# An antibody Fv against a DUF3343 protein

The surface this antibody covers, on a DUF3343 domain-containing protein from Eubacteriales, is a helical face bordered by loops. The helix presents aromatic, polar and basic side chains, while the loops add a tyrosine, small residues and several acids.

Target: MKYIATFYTHFGAFSFHKRLERLGDKSVKLIAAPRKISVSCGTAVSFSQDFAAETMADEDTEAVYLVTDDGFTLIYHNE

Starting Fv: VH: QVQLQESGPGLVKPSETLSLTCTVSGFSLGIENFHWVRQAPGKGLEWLGVIDDEGVTVYNTPFTSRLTISVDTSKNQFSLKLSSVTAADTAVYYCARSKKSYFPHWGQGTLVTVSS VL: EIVLTQSPDFQSVTPKEKVTITCRASQSVGTGLHWYQQKPDQSPKLLIKHASTLQSGIPSRFSGSGSGTDFTLTINSLEAEDAATYYCQQALSSEATFGQGTKLEIK

Here is the predicted structure of the unmutated complex.
């Protein structure tokens, strides 16, 4: 499973990237947000660990998408 | 309700290290980021840096060689150290908590004067 | 670095008038632009978040608009208590930045 997280700030992306490294995701990386996704900040994070909002999302995490063959499925959005 | 309070010496000698602590009450674990912002007398707001509750930091570029921000979760505190200070570092120093990309909570601020 | 430039730097205003303050970003910040009020010897107070959303407890005479690079804070009927310095702020880049401030004084 491959996911993309988006953020309100670049620090949010940077902090999330570090958090997932600490949690052991070897595939996590900072990426440019895909053009098909409407984002506040142009920096996003791709990752492979199953998304768990309670341990991974913070106030800067805008949305998380599941990457599919056909595009992106929204699975989390900050209120 | 989150409350923030700055503390530390109001007077620091040139070339020494400015050291401040922000005490957070109503602290929300793992969700929020904490910032230092300063304001020289009669001037605008200047962002210094951010820290998360895991100790990840980003500093304003001109300050990267002199600035250290740290967190002590056992005391609900985060701190600022600014080395090699000059009169240009005289300012009111605020701690603030961000939510998303904005700052809804600020401390009262503390004036630090750099003078011999 | 995203530079925020406010206009005007200073304005002397009459109560009950409509006041408009602008903020221009050097590159797009989407709707990630926020407004603060700061009175003498006080910490900044959040007024408007995400360009146009009024913060809880802020009087409805304050409003914000804009997206991308051009933003406006409007005070529709100025009160004497609105004499203050106003700042715009963004944090989309790796470093948060503030505009230089706009000081409003009552005539």
């Amino acid at each position: 499973m491959k996911y993309i997280a988006t953020f309100y700030t670049h620090f949010g992306a940077f902090s999330f990237h570090k958090r997932l490294e600490r949690l052991g995701d070897k595939s996590v990386k900072l990426i440019a947000a895909p053009r098909k996704i409407s984002v506040s900040c142009g920096t996003a994070v791709s990752f492979s660990q199953d998304f768990a909002a309670e341990t991974m999302a913070d106030e800067d995490t805008e949305a998380v998408y599941l990457v599919t063959d056909d595009g992106f499925t929204l699975i989390y959005h900050n209120e | 309700q989150v409350q923030l309070q700055e503390s530390g010496p109001g007077l620091v000698k040139p070339s020494e290290t400015l050291s401040l602590t922000c005490t957070v009450s109503g602290f929300s674990l793992g969700i929020e980021n904490f910032h230092w912002v300063r304001q020289a007398p009669g001037k605008g707001l200047e962002w210094l840096g951010v820290i998360d509750d895991e100790g990840v930091t980003v500093y304003n570029t001109p300050f990267t060689s002199r600035l250290t921000i740290s967190v002590d979760t056992s005391k609900n505190q985060f701190s600022l150290k600014l080395s090699s200070v000059t009169a240009a570092d005289t300012a009111v120093y605020y701690c603030a908590r961000s939510k998303k990309s904005y700052f809804p909570h600020w401390g009262q601020g503390t004036l630090v004067t750099v003078s011999s | 670095e995203i530079v925020l430039t406010q206009s005007p730097d200073f304005q002397s205003v009459t109560p009950k008038e409509k006041v408009t303050i602008t903020c221009r970003a050097s590159q797009s910040v989407g709707t990630g632009l926020h407004w603060y009020q700061q009175k003498p010897d006080q910490s900044p107070k959040l007024l408007i978040k995400h360009a146009s959303t009024l913060q809880s407890g802020i009087p409805s005479r304050f409003s914000g608009s804009g997206s991308g690079t051009d933003f406006t804070l409007t005070i529709n009927s100025l009160e004497a208590e609105d004499a203050a310095t106003y700042y715009c702020q963004q944090a989309l880049s790796s470093e948060a930045t503030f505009g230089q401030g706009t000081k409003l004084e009552i005539k």

Binder residues carry H: for the heavy chain or L: for the light chain, and unprefixed residues belong to the target. Numbering is sequential along each chain. All structures and binding outcomes here are predicted, not measured. Each design is compared with the template, the best sequence so far.

## H:S101D

H:S101, in CDR-H3, only grazes Y8, T9 and D60. Replacing it with aspartate lowers predicted affinity, so the template stands. The model cannot place this variant reliably, but a larger, negative side chain probably sits poorly beside D60.

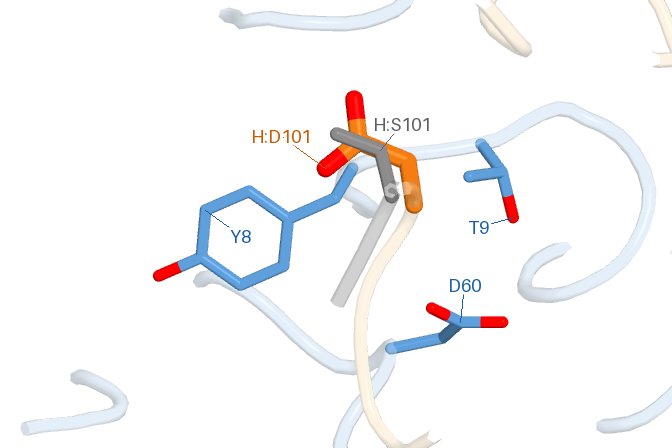
H:S101D is overlaid on the template's pose, with the old side chain gray, the new one orange, and target residues Y8, T9 and D60 blue. Each close-up shows one of several predicted models, with close polar atoms joined by dashes; the text goes by what most predictions agree on, which may be fewer bonds.

## H:D52N

In CDR-H2, H:D52 rests against F11 and hydrogen-bonds to S15. With asparagine, the predicted hold is far tighter, and this design becomes the template. The amide keeps both contacts, so they do not explain the gain. A neutral group may simply cost less than a carboxylate to bury beside a phenyl ring.

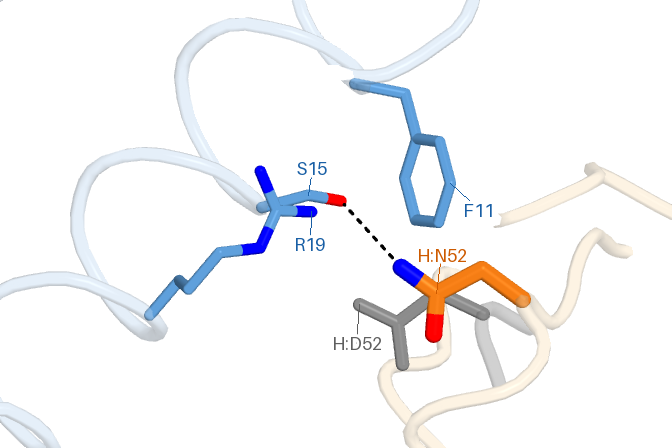
H:D52N is shown with F11, S15 and R19.

## H:I31E and H:S101H

H:I31, in CDR-H1, lies against R19 and D58, while H:S101 brushes Y8 and T9. The variant with glutamate and histidine loses much of its predicted affinity and has no dependable pose. Repulsion from D58 or crowding by the histidine ring could be responsible, but the two mutations cannot be separated.

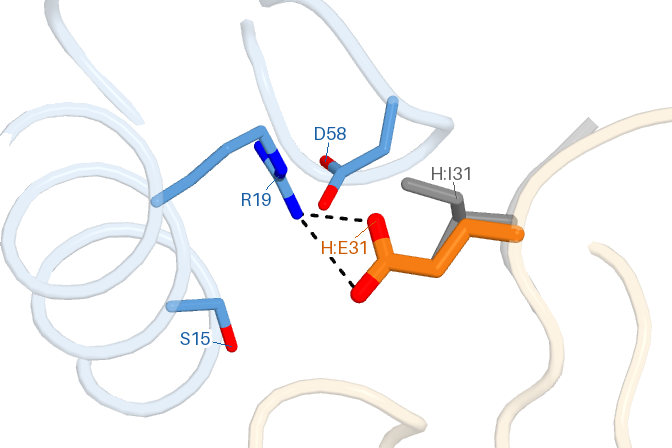
H:I31E is shown with S15, R19 and D58.

## L:L92V

L:L92, in CDR-L3, touches S40 and C41, and its backbone hydrogen-bonds to that of target H10. The valine variant is modelled as an improved binder and becomes the template. It keeps the backbone bond and the C41 contact but no longer presses on S40. Valine branches at its beta carbon, which may steady the backbone for that bond.

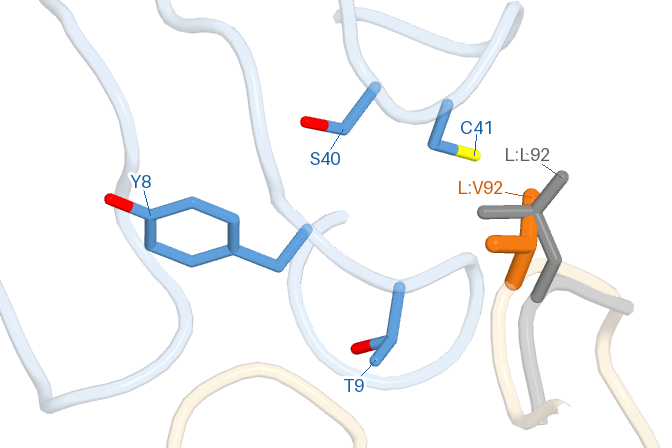
L:L92V is shown with Y8, T9, S40 and C41.

## H:S101V and L:V92A

This design enlarges H:S101, at the edge of Y8 and T9, and trims L:V92, which meets H10 and C41. Predicted affinity goes down sharply, and no trustworthy pose emerges. Added bulk in CDR-H3, lost branching in CDR-L3, or both may be the cause.

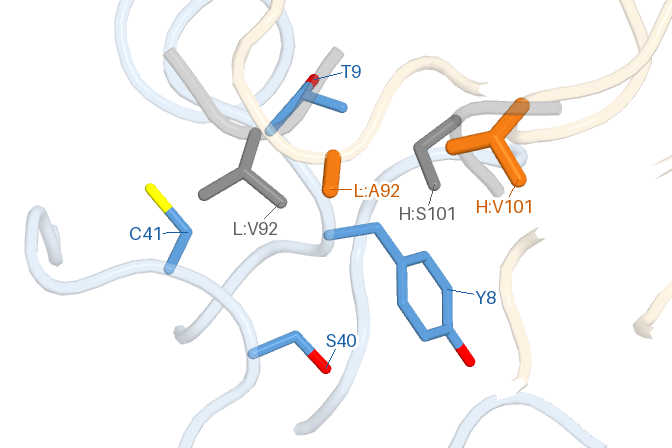
L:V92A and H:S101V are shown with Y8, T9, S40 and C41.

## L:S94G

L:S94, in CDR-L3, leans on target H10. Removing its side chain lowers computed affinity, so serine stays. Glycine makes only glancing contact with H10 and F11, and probably both gives up packing and loosens the loop.

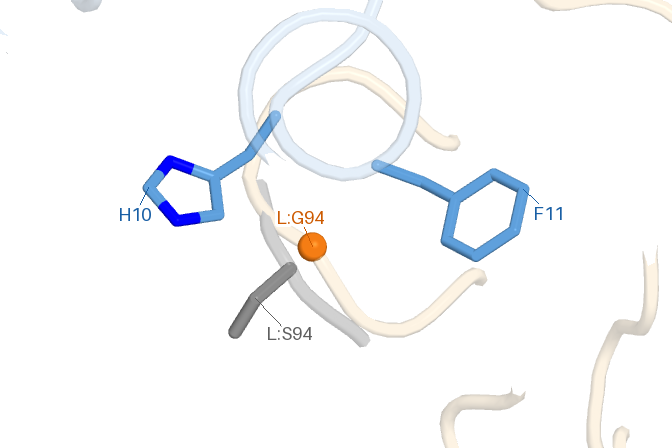
L:S94G is shown with H10 and F11.

## H:N33R and H:K100N

H:N33, in CDR-H1, touches F11 and hydrogen-bonds to D60, while H:K100, in CDR-H3, lies against Y8. With arginine and asparagine in their places, the predicted hold is looser.

H:R33 contacts F11, E59 and D60 and forms a salt bridge with D60, and H:N100 still meets Y8. Nearby, H:V56 gains contact with S15, but H:N52 loses its hydrogen bond there. The new salt bridge apparently fails to repay that disturbance or the loss of lysine, though neither mutation can be blamed alone.

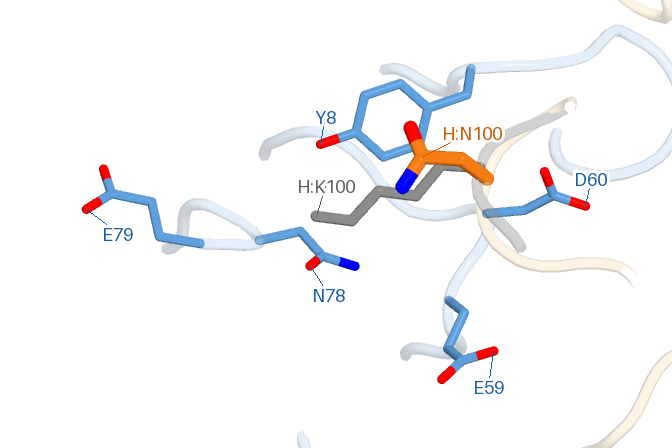
H:K100N is shown with Y8, E59, D60, N78 and E79.

## H:K100F

Here H:K100, the lysine against Y8, changes alone to phenylalanine. The variant suffers a large loss of predicted affinity. The ring still contacts Y8, so the contacts offer little explanation. A flexible, positive side chain plausibly suits the neighboring acids E59, D60 and E79, and both replacements at this position remove that charge.

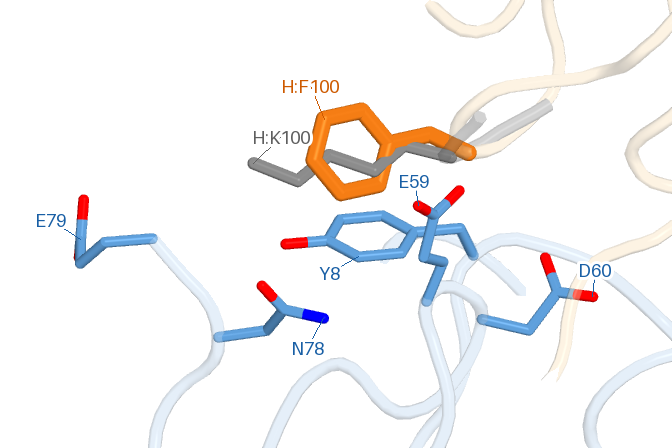
H:K100F is shown with Y8, E59, D60, N78 and E79.

## H:N33W

Tryptophan replaces H:N33, which spans F11 and D60. The variant is modelled as a severely compromised binder, with no reliable placement on the target. The indole is probably too large, a reading that also fits the design with arginine here.

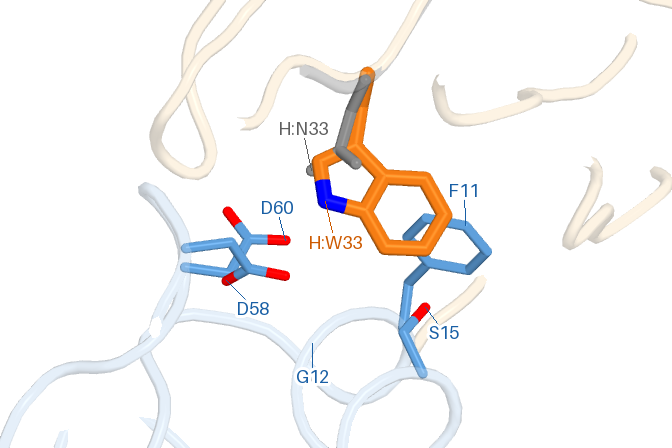
H:N33W is overlaid on the template's pose beside F11, G12, S15, D58 and D60.

## H:V56Y

H:V56, in CDR-H2, nestles among F11, F14 and K18. With tyrosine, expected affinity goes down. The ring keeps F11 and K18 but exchanges F14 for S15, suggesting that a compact aliphatic group fits the two phenylalanines better.

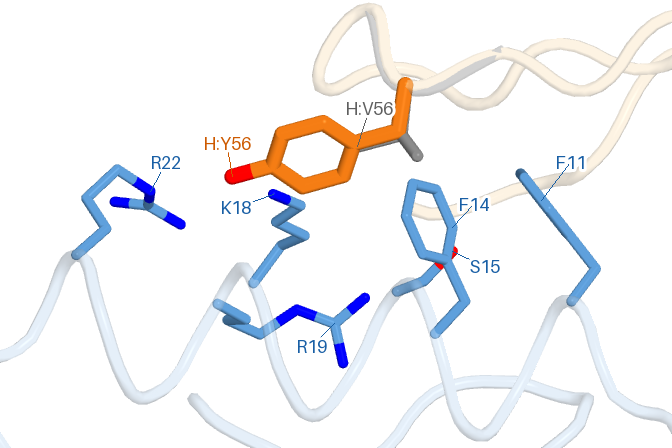
H:V56Y is shown with F11, F14, S15, K18, R19 and R22.

## L:A91F

L:A91, in CDR-L3, scarcely reaches T9 and H10. Phenylalanine raises predicted affinity and joins the template. Its ring settles against T9 and F11, although H:I31 and H:E54 lose packing against R19. Filling space beside F11 from the light-chain side seems to outweigh those losses.

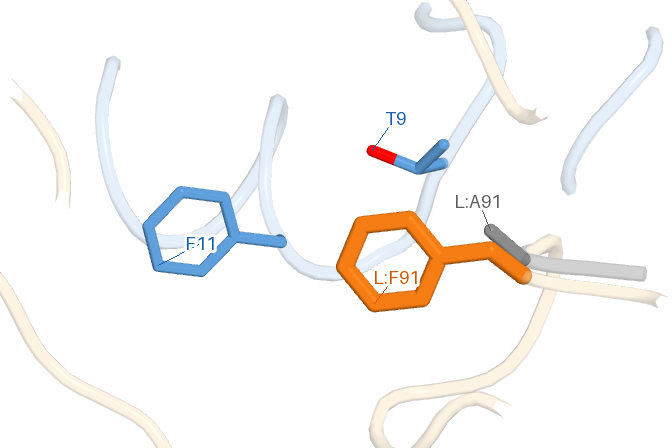
L:A91F is shown with T9 and F11.

## H:E32R and H:S101G

H:E32, in CDR-H1, has no consistent target contact, and H:S101 skims Y8 and T9. With arginine and glycine, the predicted hold is tighter, and both mutations are carried forward.

The new residues make only faint contacts, H:R32 with E59 and H:G101 with T9 and D60. However, the H:K100 backbone gains a hydrogen bond to D60, and H:I31 returns to R19. Glycine may let CDR-H3 approach more closely, and the charge reversal may suit the acidic loop, but their shares of the gain are unknown.

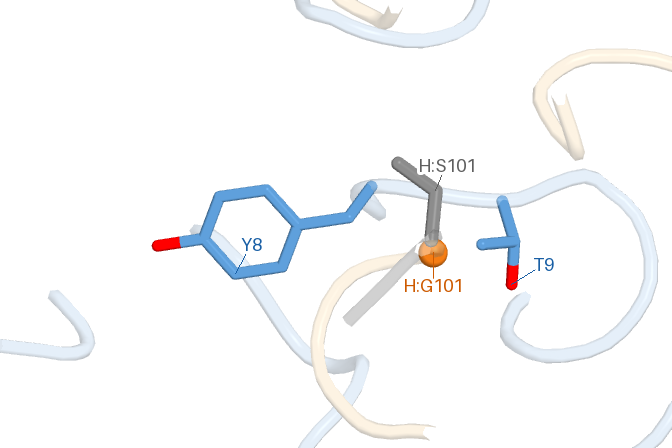
H:S101G is shown with Y8 and T9.

## H:G101L

Leucine replaces H:G101, which lightly touches T9 and D60. The variant loses a great deal of predicted affinity. Leucine presses against Y8 and T9, but the bond from the H:K100 backbone to D60 disappears. A side chain here probably props the loop away from the target, consistent with the losses in every design that enlarges this position.

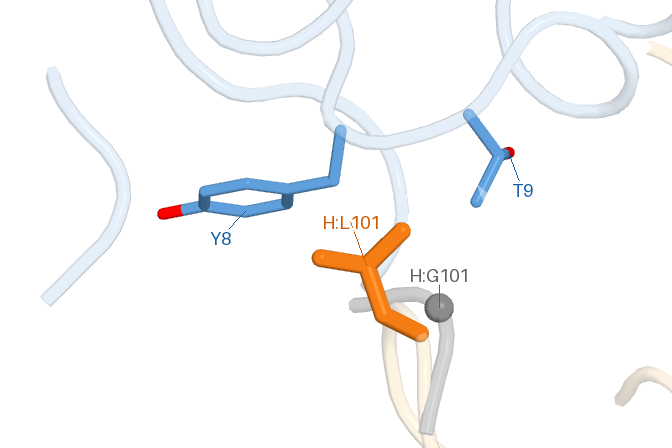
H:G101L is shown with Y8 and T9.

## H:V58M

H:V58, in CDR-H2, covers F11 and F14. The methionine variant is modelled as roughly equivalent to the template, which keeps valine. Methionine retains both contacts and adds H10, but the cost of ordering a flexible chain may cancel the benefit.

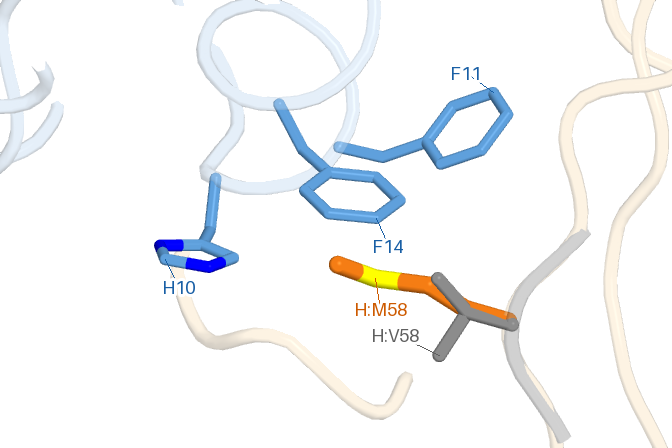
H:V58M is shown with H10, F11 and F14.

## L:V92I

L:V92 touches C41 and shares a backbone hydrogen bond with H10. With isoleucine, computed affinity holds about steady, and valine stays. The bond persists while packing against C41 lapses. This suggests that beta branching, which valine and isoleucine share and leucine and alanine lack, matters more than that side-chain contact.

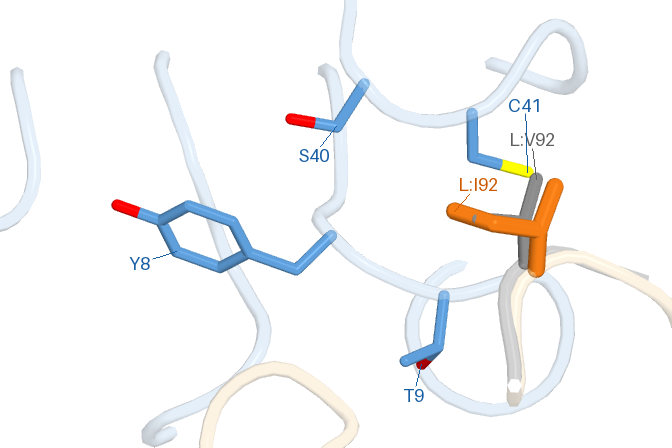
L:V92I is shown with Y8, T9, S40 and C41.

## H:V50E and H:N52H

Both of these CDR-H2 residues touch F11, and H:N52 also hydrogen-bonds to S15. Introducing glutamate and histidine greatly lowers predicted affinity.

Both new side chains still meet F11, but H:E50 brings negative charge close to D60, and H:H52 lacks the S15 bond. Packing is also lost between H:I31 and R19, H:N33 and F11, and H:V56 and K18, although L:H50 gains contact with Y8. Repulsion and the missing bond are both plausible causes.

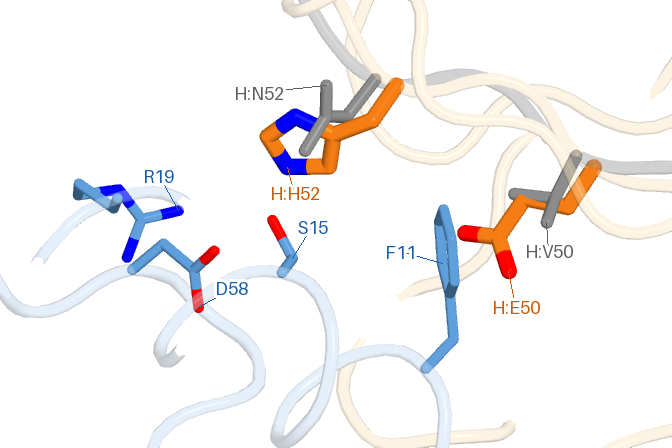
H:N52H and H:V50E are shown with F11, S15, R19 and D58.

## The best design

The top-ranked design carries H:E32R, H:D52N, H:S101G, L:A91F and L:L92V. It is predicted to bind far better than the start, and its interface is modelled with confidence.

Final Fv: VH: QVQLQESGPGLVKPSETLSLTCTVSGFSLGIRNFHWVRQAPGKGLEWLGVINDEGVTVYNTPFTSRLTISVDTSKNQFSLKLSSVTAADTAVYYCARSKKGYFPHWGQGTLVTVSS VL: EIVLTQSPDFQSVTPKEKVTITCRASQSVGTGLHWYQQKPDQSPKLLIKHASTLQSGIPSRFSGSGSGTDFTLTINSLEAEDAATYYCQQFVSSEATFGQGTKLEIK

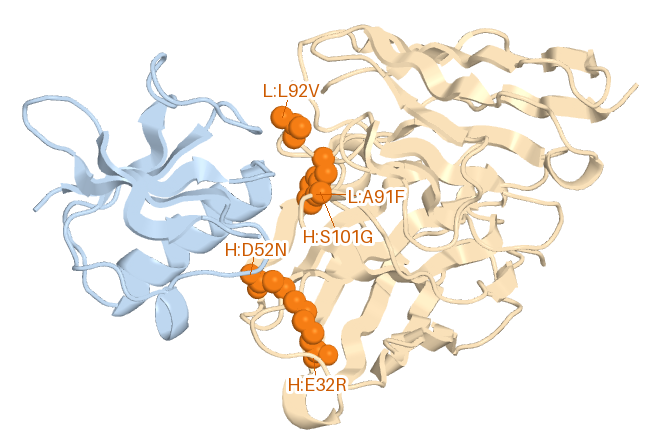
The final complex shows the target in pale blue and the binder in pale orange, with side chains that differ from the start as orange spheres.

## What this target wants from a binder

The predictions favor a snug, uncharged enclosure for F11. H:V50, H:V56 and H:V58 supply aliphatic surface, the last two also covering F14, and L:F91 adds an aromatic wall. Where this patch meets polar groups, small amides serve well: H:N33 bonds to D60 and H:N52 to S15.

Charge is favored around the rim, where H:E54 pairs with R19 and R22, H:R97 and H:K99 meet E59, and H:K100 lies on Y8 near the acidic loop. Backbone hydrogen bonds appear to matter too. The models prefer minimal bulk at H:101, beside the bond to D60, and a beta-branched residue at L:92 for the bond to H10, with L:S94 kept against that histidine.

The predictions argue against enlarging H:101, placing aromatic rings at H:33, H:56 or H:100, and putting an acid at H:52 or, less certainly, H:50. Extra contact tends not to pay when it costs an existing hydrogen bond.